# Editing a minibinder against an Arthrobacter UspA domain-containing protein

The target is a UspA domain-containing protein from Arthrobacter.

Target sequence: MIANDSSASGLPSGPLTYSGPVIAAVIPDQPEGVIRHAAALASSFGTGLVCAYVDMSCYTARNYRDGVERFIPINPDSLNGFDQGTVDRIQEELERRLAGTTVRWSLRGLAGEPAHELSILADRLDASMIVVGTRRPGLSKRLEELVEGSVAAHLAHHQSRPVVVIPLHPHRYGGGR

Starting binder sequence: MKIIAEHEGKEYEATLVPLEEGIYTAIIGNAIVEPIYADSPSDIKEFYAIQDGKLKRFRIIKQ

The predicted pose of the binder on its target:
Amino acid sequence: MIANDSSASGLPSGPLTYSGPVIAAVIPDQPEGVIRHAAALASSFGTGLVCAYVDMSCYTARNYRDGVERFIPINPDSLNGFDQGTVDRIQEELERRLAGTTVRWSLRGLAGEPAHELSILADRLDASMIVVGTRRPGLSKRLEELVEGSVAAHLAHHQSRPVVVIPLHPHRYGGGR
Amino acid sequence: MKIIAEHEGKEYEATLVPLEEGIYTAIIGNAIVEPIYADSPSDIKEFYAIQDGKLKRFRIIKQ
């Protein structure tokens, strides 16, 4: 059986089902490779890049009466709201890391369960793919250990766009590649 | 670059995509693929991915 994901014409790379931006899940102080590779993917397919930070301490309440989404702390006794400070820090990192790119990019703050919120964003933007880093530090050599219990595994079960996984801890000593 | 990959007799259309020099990924449905290290795309003979919650080895049979 051959998987067939034909896309609309006009895409430079061919077989993507969807033509919207690459979505990259980001965290603060993330290894450069995650965003560099997400940008390379967006460039290869001629798309934009939307970076998304998901604040898991809040959830999104979607109020259709006024058309507004609100971020609400999961802990009702919490005085902390959505972590805009982390979003601002990530924005500064991305401005440095993507300064030389021709890819159009932006950063979004989301709140809730990462796979769920990323899936919703992907649907809204008609995203071509979702790029996530793994949370496992660098010594695992097995893909299944890299993704166990992860956002990537949840995305693969709950949505149909490609999921690309980039290891977060690629420290290479001695000039390794 | 379009490829045909195989797992347990089933064939899948996929795309090999360069991420940077010596590093690639494969876009194959919603399977989870990590970076693939190779000097050129023709040197890539297989890759591992999580598809349907299971680790699978995909063999490239046509480039």

Every structure and binding outcome here is computed rather than measured.

## Mutant 1: p.Tyr37Phe and p.Tyr48Phe

Consider the binder edits p.Tyr37Phe and p.Tyr48Phe, which together worsen predicted binding. Binder Tyr37, in a loop, grazes target Arg172 and Arg177, and Tyr48, on binder strand 5, grazes target Leu143. Each loses only a hydroxyl, yet the mutant cannot be placed reliably. Such faint contacts do not explain the loss, and the starting design remains the running best.

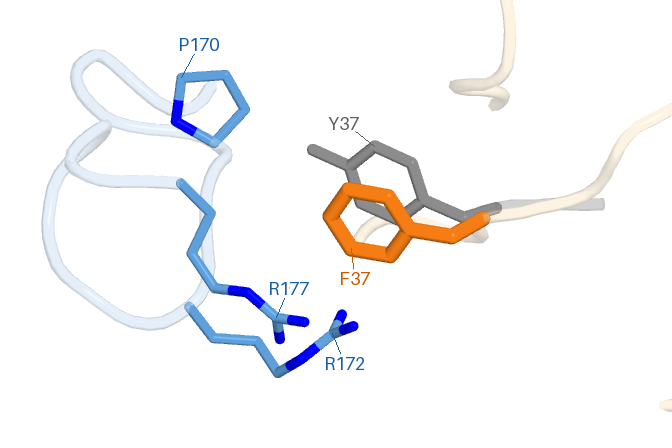
The p.Tyr37Phe edit, with the old side chain gray, the new one orange, and target Pro170, Arg172 and Arg177 blue. Only one of the repeated predictions is pictured each time, with dashes for its possible hydrogen bonds; some don't hold up in repeat predictions, and the text doesn't count them.

## Mutant 2: p.Leu19Tyr and p.Thr25Arg

Introduced into the binder, p.Leu19Tyr and p.Thr25Arg compromise predicted affinity. Leu19, on binder strand 2, rests against target His37 and Leu41, while Thr25, on strand 3, just reaches target Leu41 and Val164. The mutant has no dependable pose. This largely nonpolar patch may lack room for a ring, or disfavor a long, charged side chain.

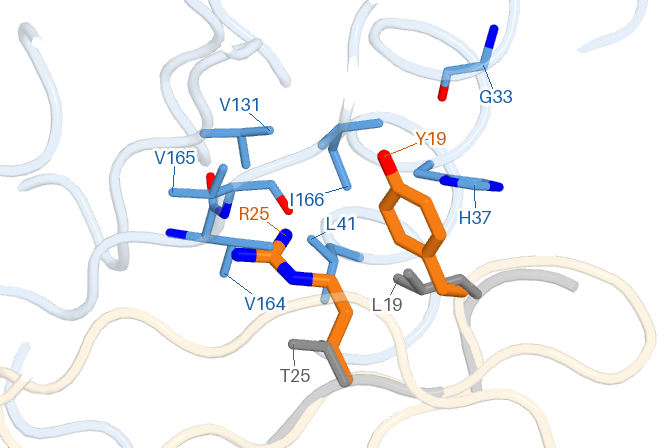
The p.Leu19Tyr and p.Thr25Arg edits overlaid on the earlier pose, with target His37, Leu41, Val164 and Ile166.

## Mutant 3: p.Ile23Val and p.Gly29Pro

So, p.Ile23Val with p.Gly29Pro versus the running best: the mutant is predicted to bind far tighter. On binder strand 3, Val23 brushes target His37, where isoleucine had no lasting contact. In the binder loop, Pro29 stays lightly against target Ser160 and Pro162 and trades Arg161 for Tyr18.

The pose also shifts. Binder Ile27 gains packing against target Tyr18 and Leu41, and binder Asn30 gains a backbone hydrogen bond with target Ser160, although binder Ile32 and Ile50 lose target Val163 and Val147, respectively. Proline may stiffen the loop in a useful shape, but neither edit is tested alone. Both are carried forward.

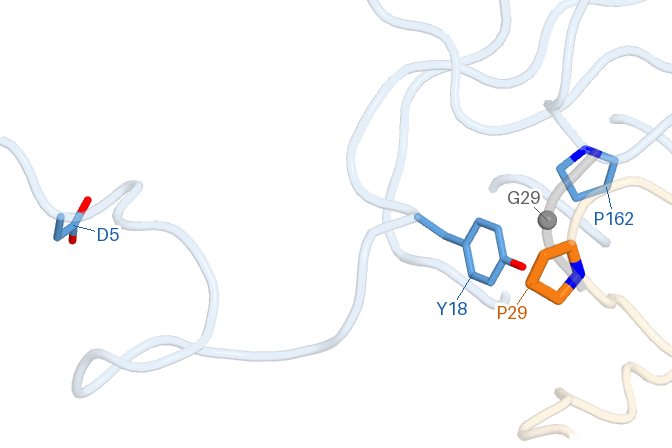
The p.Gly29Pro edit, with target Asp5, Tyr18 and Pro162.

## Mutant 4: p.Leu19Ser and p.Glu34Gln

Together, p.Leu19Ser and p.Glu34Gln leave the design a weaker predicted binder. Binder Ser19 hydrogen-bonds to target His37 but loses leucine's contact with Leu41. Binder loop residue 34 leaves target Gly138 to lie against Leu143 and bond to the Lys141 backbone. The pose shifts, and binder Glu20 loses its bond to target His37. The new polar contacts may not repay the lost hydrophobic packing.

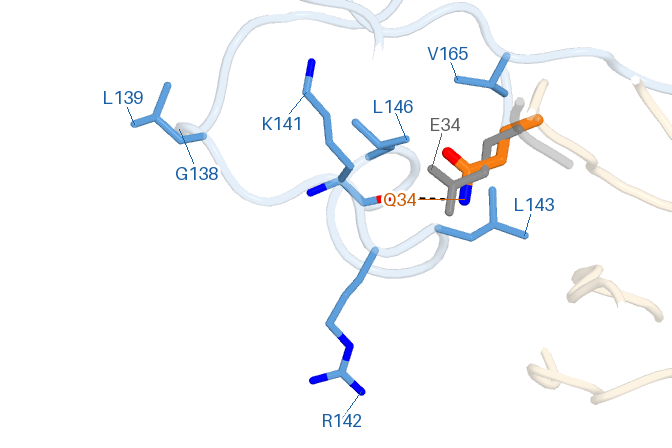
The p.Glu34Gln edit, with target Gly138, Lys141 and Leu143.

## Mutant 5: p.Ile32Gln and p.Ile50Trp

Computationally, the binder carrying p.Ile32Gln and p.Ile50Trp binds far less favorably than the running best. Ile32, on binder strand 4, covers target Ala152 and Ala156, while binder Ile50, on strand 5, currently has no stable partner. No convincing pose emerges. Burying an amide against two alanines is probably costly, though tryptophan's bulk could also contribute.

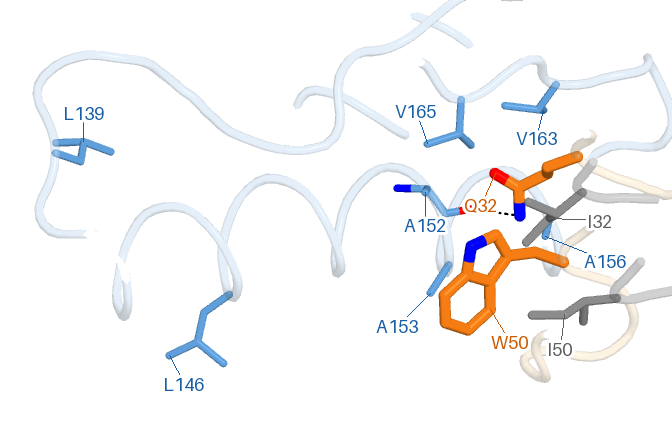
The p.Ile32Gln and p.Ile50Trp edits, with target Leu146, Ala152, Ala156 and Val163.

## Mutant 6: p.Gly22Ala and p.Val33Ile

Against the target, the mutant with p.Gly22Ala and p.Val33Ile is predicted to perform on par with the running best. Binder loop residue 22 makes no lasting contact either way. On binder strand 4, residue 33 moves its packing from target Val164 to Pro162 but keeps its backbone hydrogen bonds to Val163 and Val165. That strand pairing probably matters more than the extra carbon. Neither edit is kept.

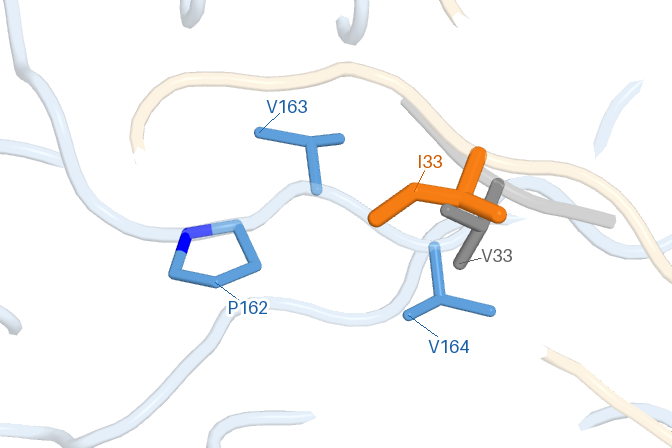
The p.Val33Ile edit, with target Pro162, Val163 and Val164.

## Mutant 7: p.Glu34Ala

Consider p.Glu34Ala, which improves predicted binding. Binder Glu34 lies against target Gly138, whereas alanine lightly touches target Leu143, Leu146 and Val165. A small nonpolar group plausibly suits these hydrophobic neighbors better than a carboxylate, which is costly to shield from water. Binder Asn30 loses its packing against target Ser160, but the edit joins the running best.

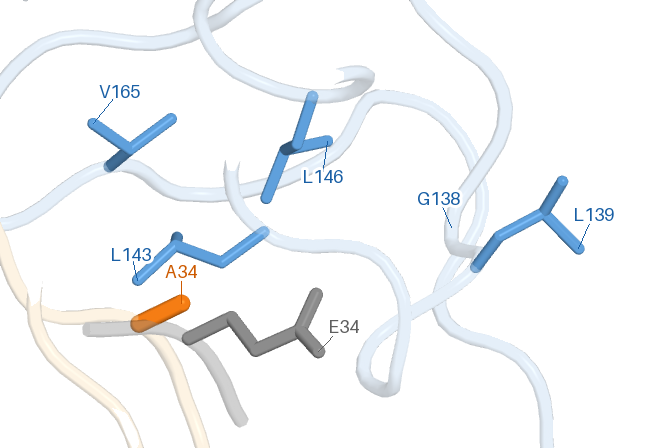
The p.Glu34Ala edit, with target Gly138, Leu143, Leu146 and Val165.

## Mutant 8: p.Val17His and p.Asn30Pro

Introduced together, p.Val17His and p.Asn30Pro give a severely compromised predicted affinity. On binder strand 2, His17 keeps valine's contacts with target Leu41 and Phe45 and adds a hydrogen bond to Ser44. Binder Pro30 touches target Ser160 but loses the backbone bond to it, perhaps because proline has no amide hydrogen and restricts the loop. Binder Thr15 also comes off target Phe45, and binder Ile27 off target Tyr18 and Leu41. Either edit could be responsible.

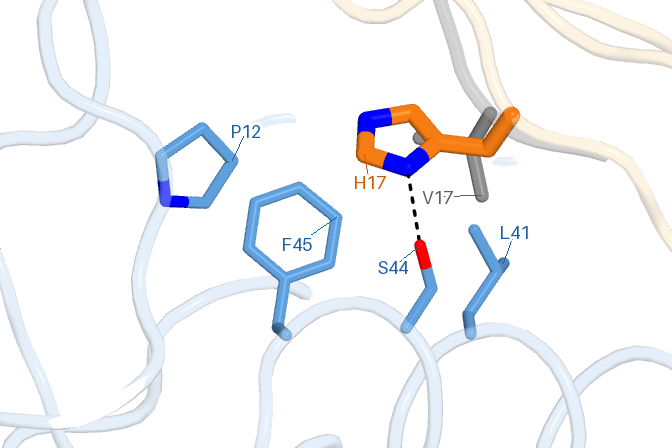
The p.Val17His edit, with target Leu41, Ser44 and Phe45.

## Mutant 9: p.Leu55Asp

So, p.Leu55Asp versus the running best: they are predicted to bind about the same. Leu55, on binder strand 6, contacts target Leu143 and Glu144. Aspartate loses the first and puts a like charge beside the second. The contacts do not explain this tolerance, though solvent may soften the repulsion. Leucine stays.

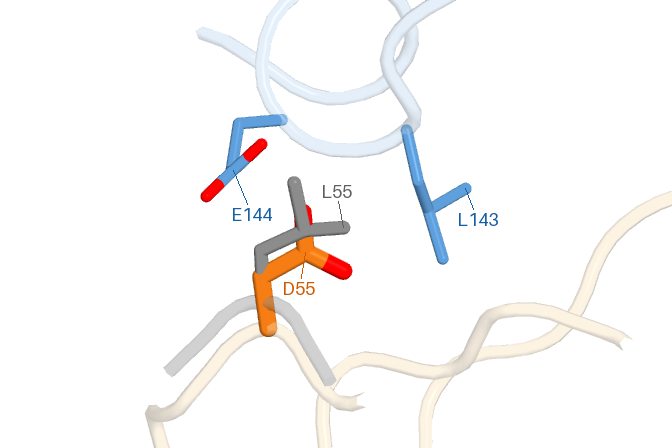
The p.Leu55Asp edit, with target Leu143 and Glu144.

## Mutant 10: p.Glu13Met

The p.Glu13Met edit leaves the design an equally good predicted binder. Glu13, on binder strand 2, has no persistent partner, and methionine only skims target Pro12. The position appears too peripheral to matter, and the edit is dropped.

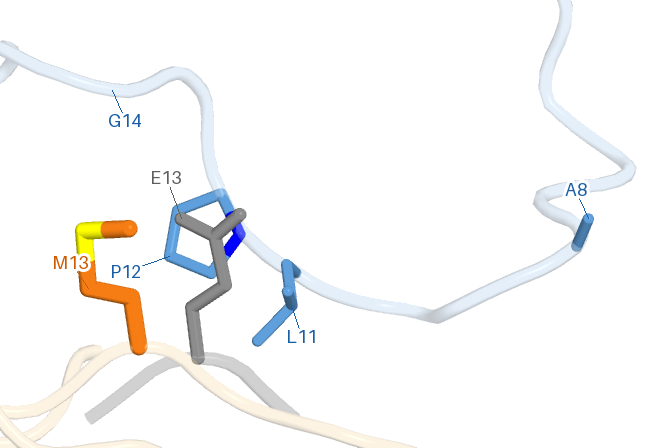
The p.Glu13Met edit, with target Ala8, Leu11, Pro12 and Gly14.

## Mutant 11: p.Glu20Asp and p.Ala49Leu

Computationally, the binder carrying p.Glu20Asp and p.Ala49Leu binds comparably to the running best. Glu20, on binder strand 2, forms a salt bridge with target Arg36 and a hydrogen bond to His37; the shorter aspartate hardly reaches either. Residue 49, on binder strand 5, only brushes target Leu143 before and after. Those polar bonds seem to contribute little, and neither edit is kept.

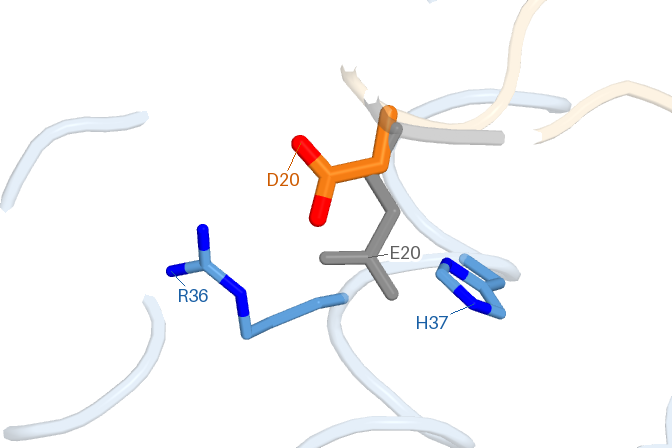
The p.Glu20Asp edit, with target Arg36 and His37.

## Mutant 12: p.Glu20Asp and p.Tyr37Lys

Against the target, the mutant with p.Glu20Asp and p.Tyr37Lys is predicted to match the running best. Here binder Asp20 holds the salt bridge to target Arg36, without the His37 bond. Binder residue 37 moves from target Pro170 to Arg172 and Tyr173, apparently an even exchange. The running best is unchanged.

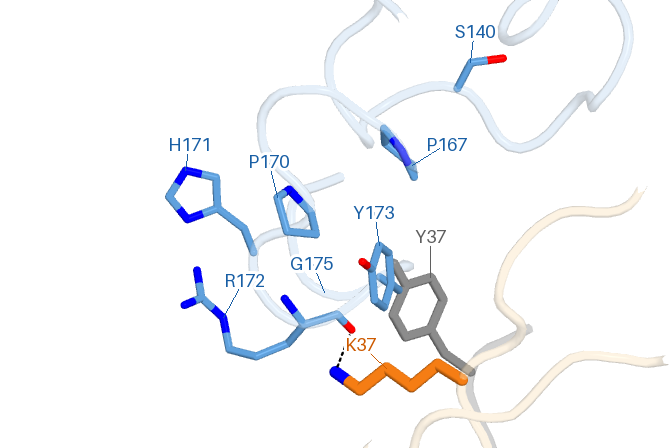
The p.Tyr37Lys edit, with target Pro170, Arg172 and Tyr173.

## Mutant 13: p.Tyr37Arg

Consider p.Tyr37Arg, which leaves predicted binding about where it is. Binder Arg37 gives up tyrosine's packing against target Pro170 for backbone hydrogen bonds with His171 and Tyr173. Binder Pro35 and Ile36 pick up target Pro170 and Tyr173, respectively. This stretch near the target's C terminus may be too mobile to reward extra contacts. Tyrosine stays.

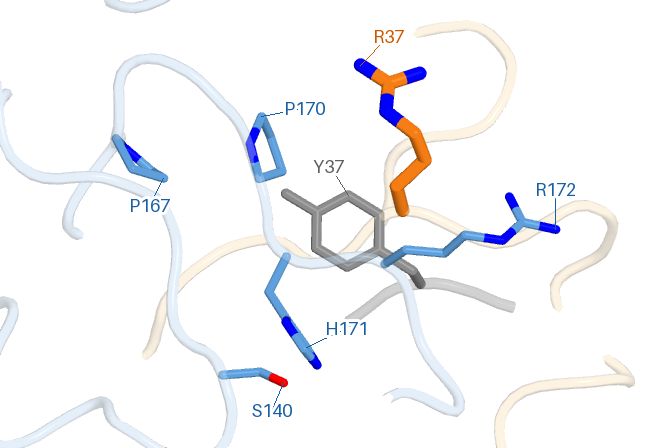
The p.Tyr37Arg edit, with target Pro170, His171 and Arg172.

## Mutant 14: p.Thr15Val and p.Ile27His

Introduced into the binder, p.Thr15Val and p.Ile27His sharply reduce predicted affinity. Thr15, on binder strand 2, leans on target Phe45, and Ile27, on strand 3, sits among target Tyr18, Leu41, Phe45, Met129 and Pro162. The mutant finds no reliable placement. Since valine resembles threonine in shape, a polar histidine in that hydrophobic pocket is the likelier cause, though it is not isolated.

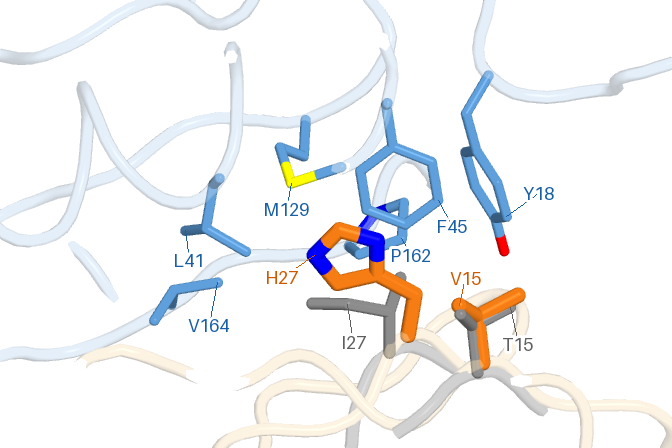
The p.Ile27His and p.Thr15Val edits overlaid on the earlier pose, with target Tyr18, Leu41, Phe45, Met129 and Pro162.

## Mutant 15: p.Glu20Asp

So, p.Glu20Asp alone versus the running best: predicted binding is about the same. Binder Asp20 keeps the salt bridge to target Arg36 and loses the hydrogen bond to His37, which therefore looks dispensable. Glutamate stays.

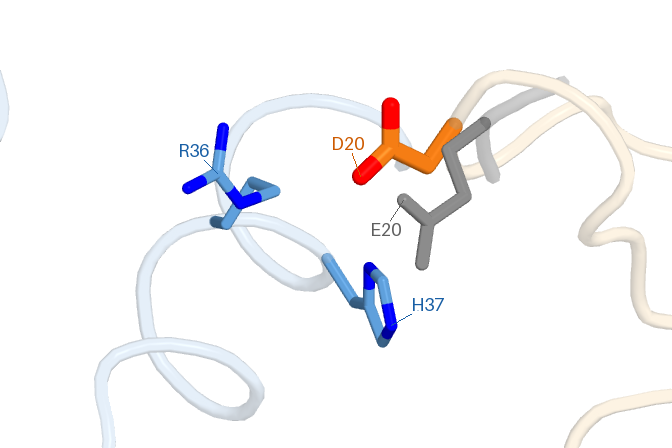
The p.Glu20Asp edit, with target Arg36 and His37.

## Mutant 16: p.Glu20Asn and p.Ile27Ala

Together, p.Glu20Asn and p.Ile27Ala leave the design a far weaker predicted binder. Asparagine removes the charge that pairs with target Arg36, alanine removes most of the side chain filling the pocket around target Phe45, and no trustworthy pose remains. Mutant 11 tolerates losing the salt bridge, so the emptied pocket is the stronger suspect.

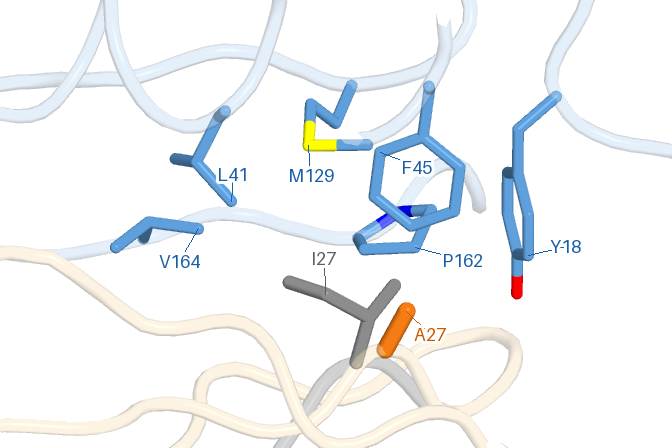
The p.Ile27Ala edit overlaid on the earlier pose, with target Tyr18, Leu41, Phe45, Met129 and Pro162.

## Mutant 17: p.Val17Leu and p.Val33Ile

Computationally, the binder carrying p.Val17Leu and p.Val33Ile binds less favorably than the running best. Binder Leu17 keeps target Phe45 but exchanges Leu41 for Ser44. Binder Ile33 again keeps the strand pairing while moving from target Val164 to Pro162. Because that edit is tolerated in mutant 6, the loss more likely comes from leucine fitting poorly against the target helix.

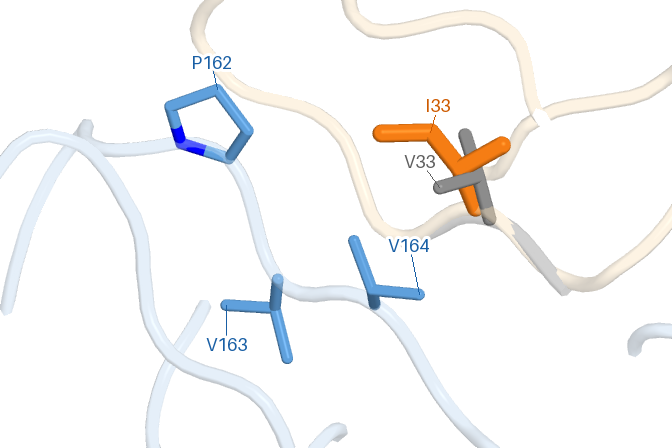
The p.Val33Ile edit, with target Pro162, Val163 and Val164.

## The final design and what the target wants

The overall best is mutant 7, which carries p.Ile23Val, p.Gly29Pro and p.Glu34Ala. It is predicted to bind far better than the starting design, through a confidently modelled interface.

Final binder sequence: MKIIAEHEGKEYEATLVPLEEGVYTAIIPNAIVAPIYADSPSDIKEFYAIQDGKLKRFRIIKQ

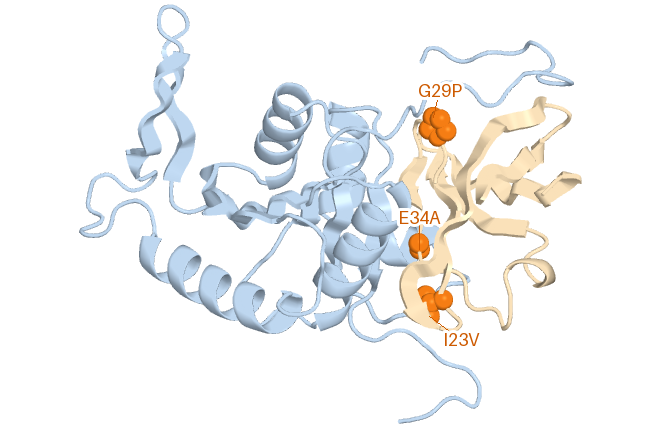
The final complex, with the target pale blue, the binder pale orange, and side chains that differ from the start as orange spheres.

The predictions favor a binder that pairs with the target's strand and packs hydrophobic side chains around it. Binder Asn30, Ala31 and Val33 make the backbone bonds to target Ser160, Val163 and Val165. Binder Ile27 fills the pocket around target Phe45, and binder Ile32 covers target Ala152 and Ala156; both sites appear to need a substantial aliphatic side chain. Binder Thr15, Val17 and Leu19 line the target helix from His37 to Phe45, with valine and leucine the preferred fits at 17 and 19. Alanine is favored at binder position 34, as is Val23 together with Pro29.

Binder positions 13, 20, 37, 49 and 55 each accept some change without predicted gain. What to avoid is inferred from paired edits: polar residues at binder positions 27 and 32, a small one at 27, changes of size or polarity at 17 and 19, arginine at 25, and proline at 30.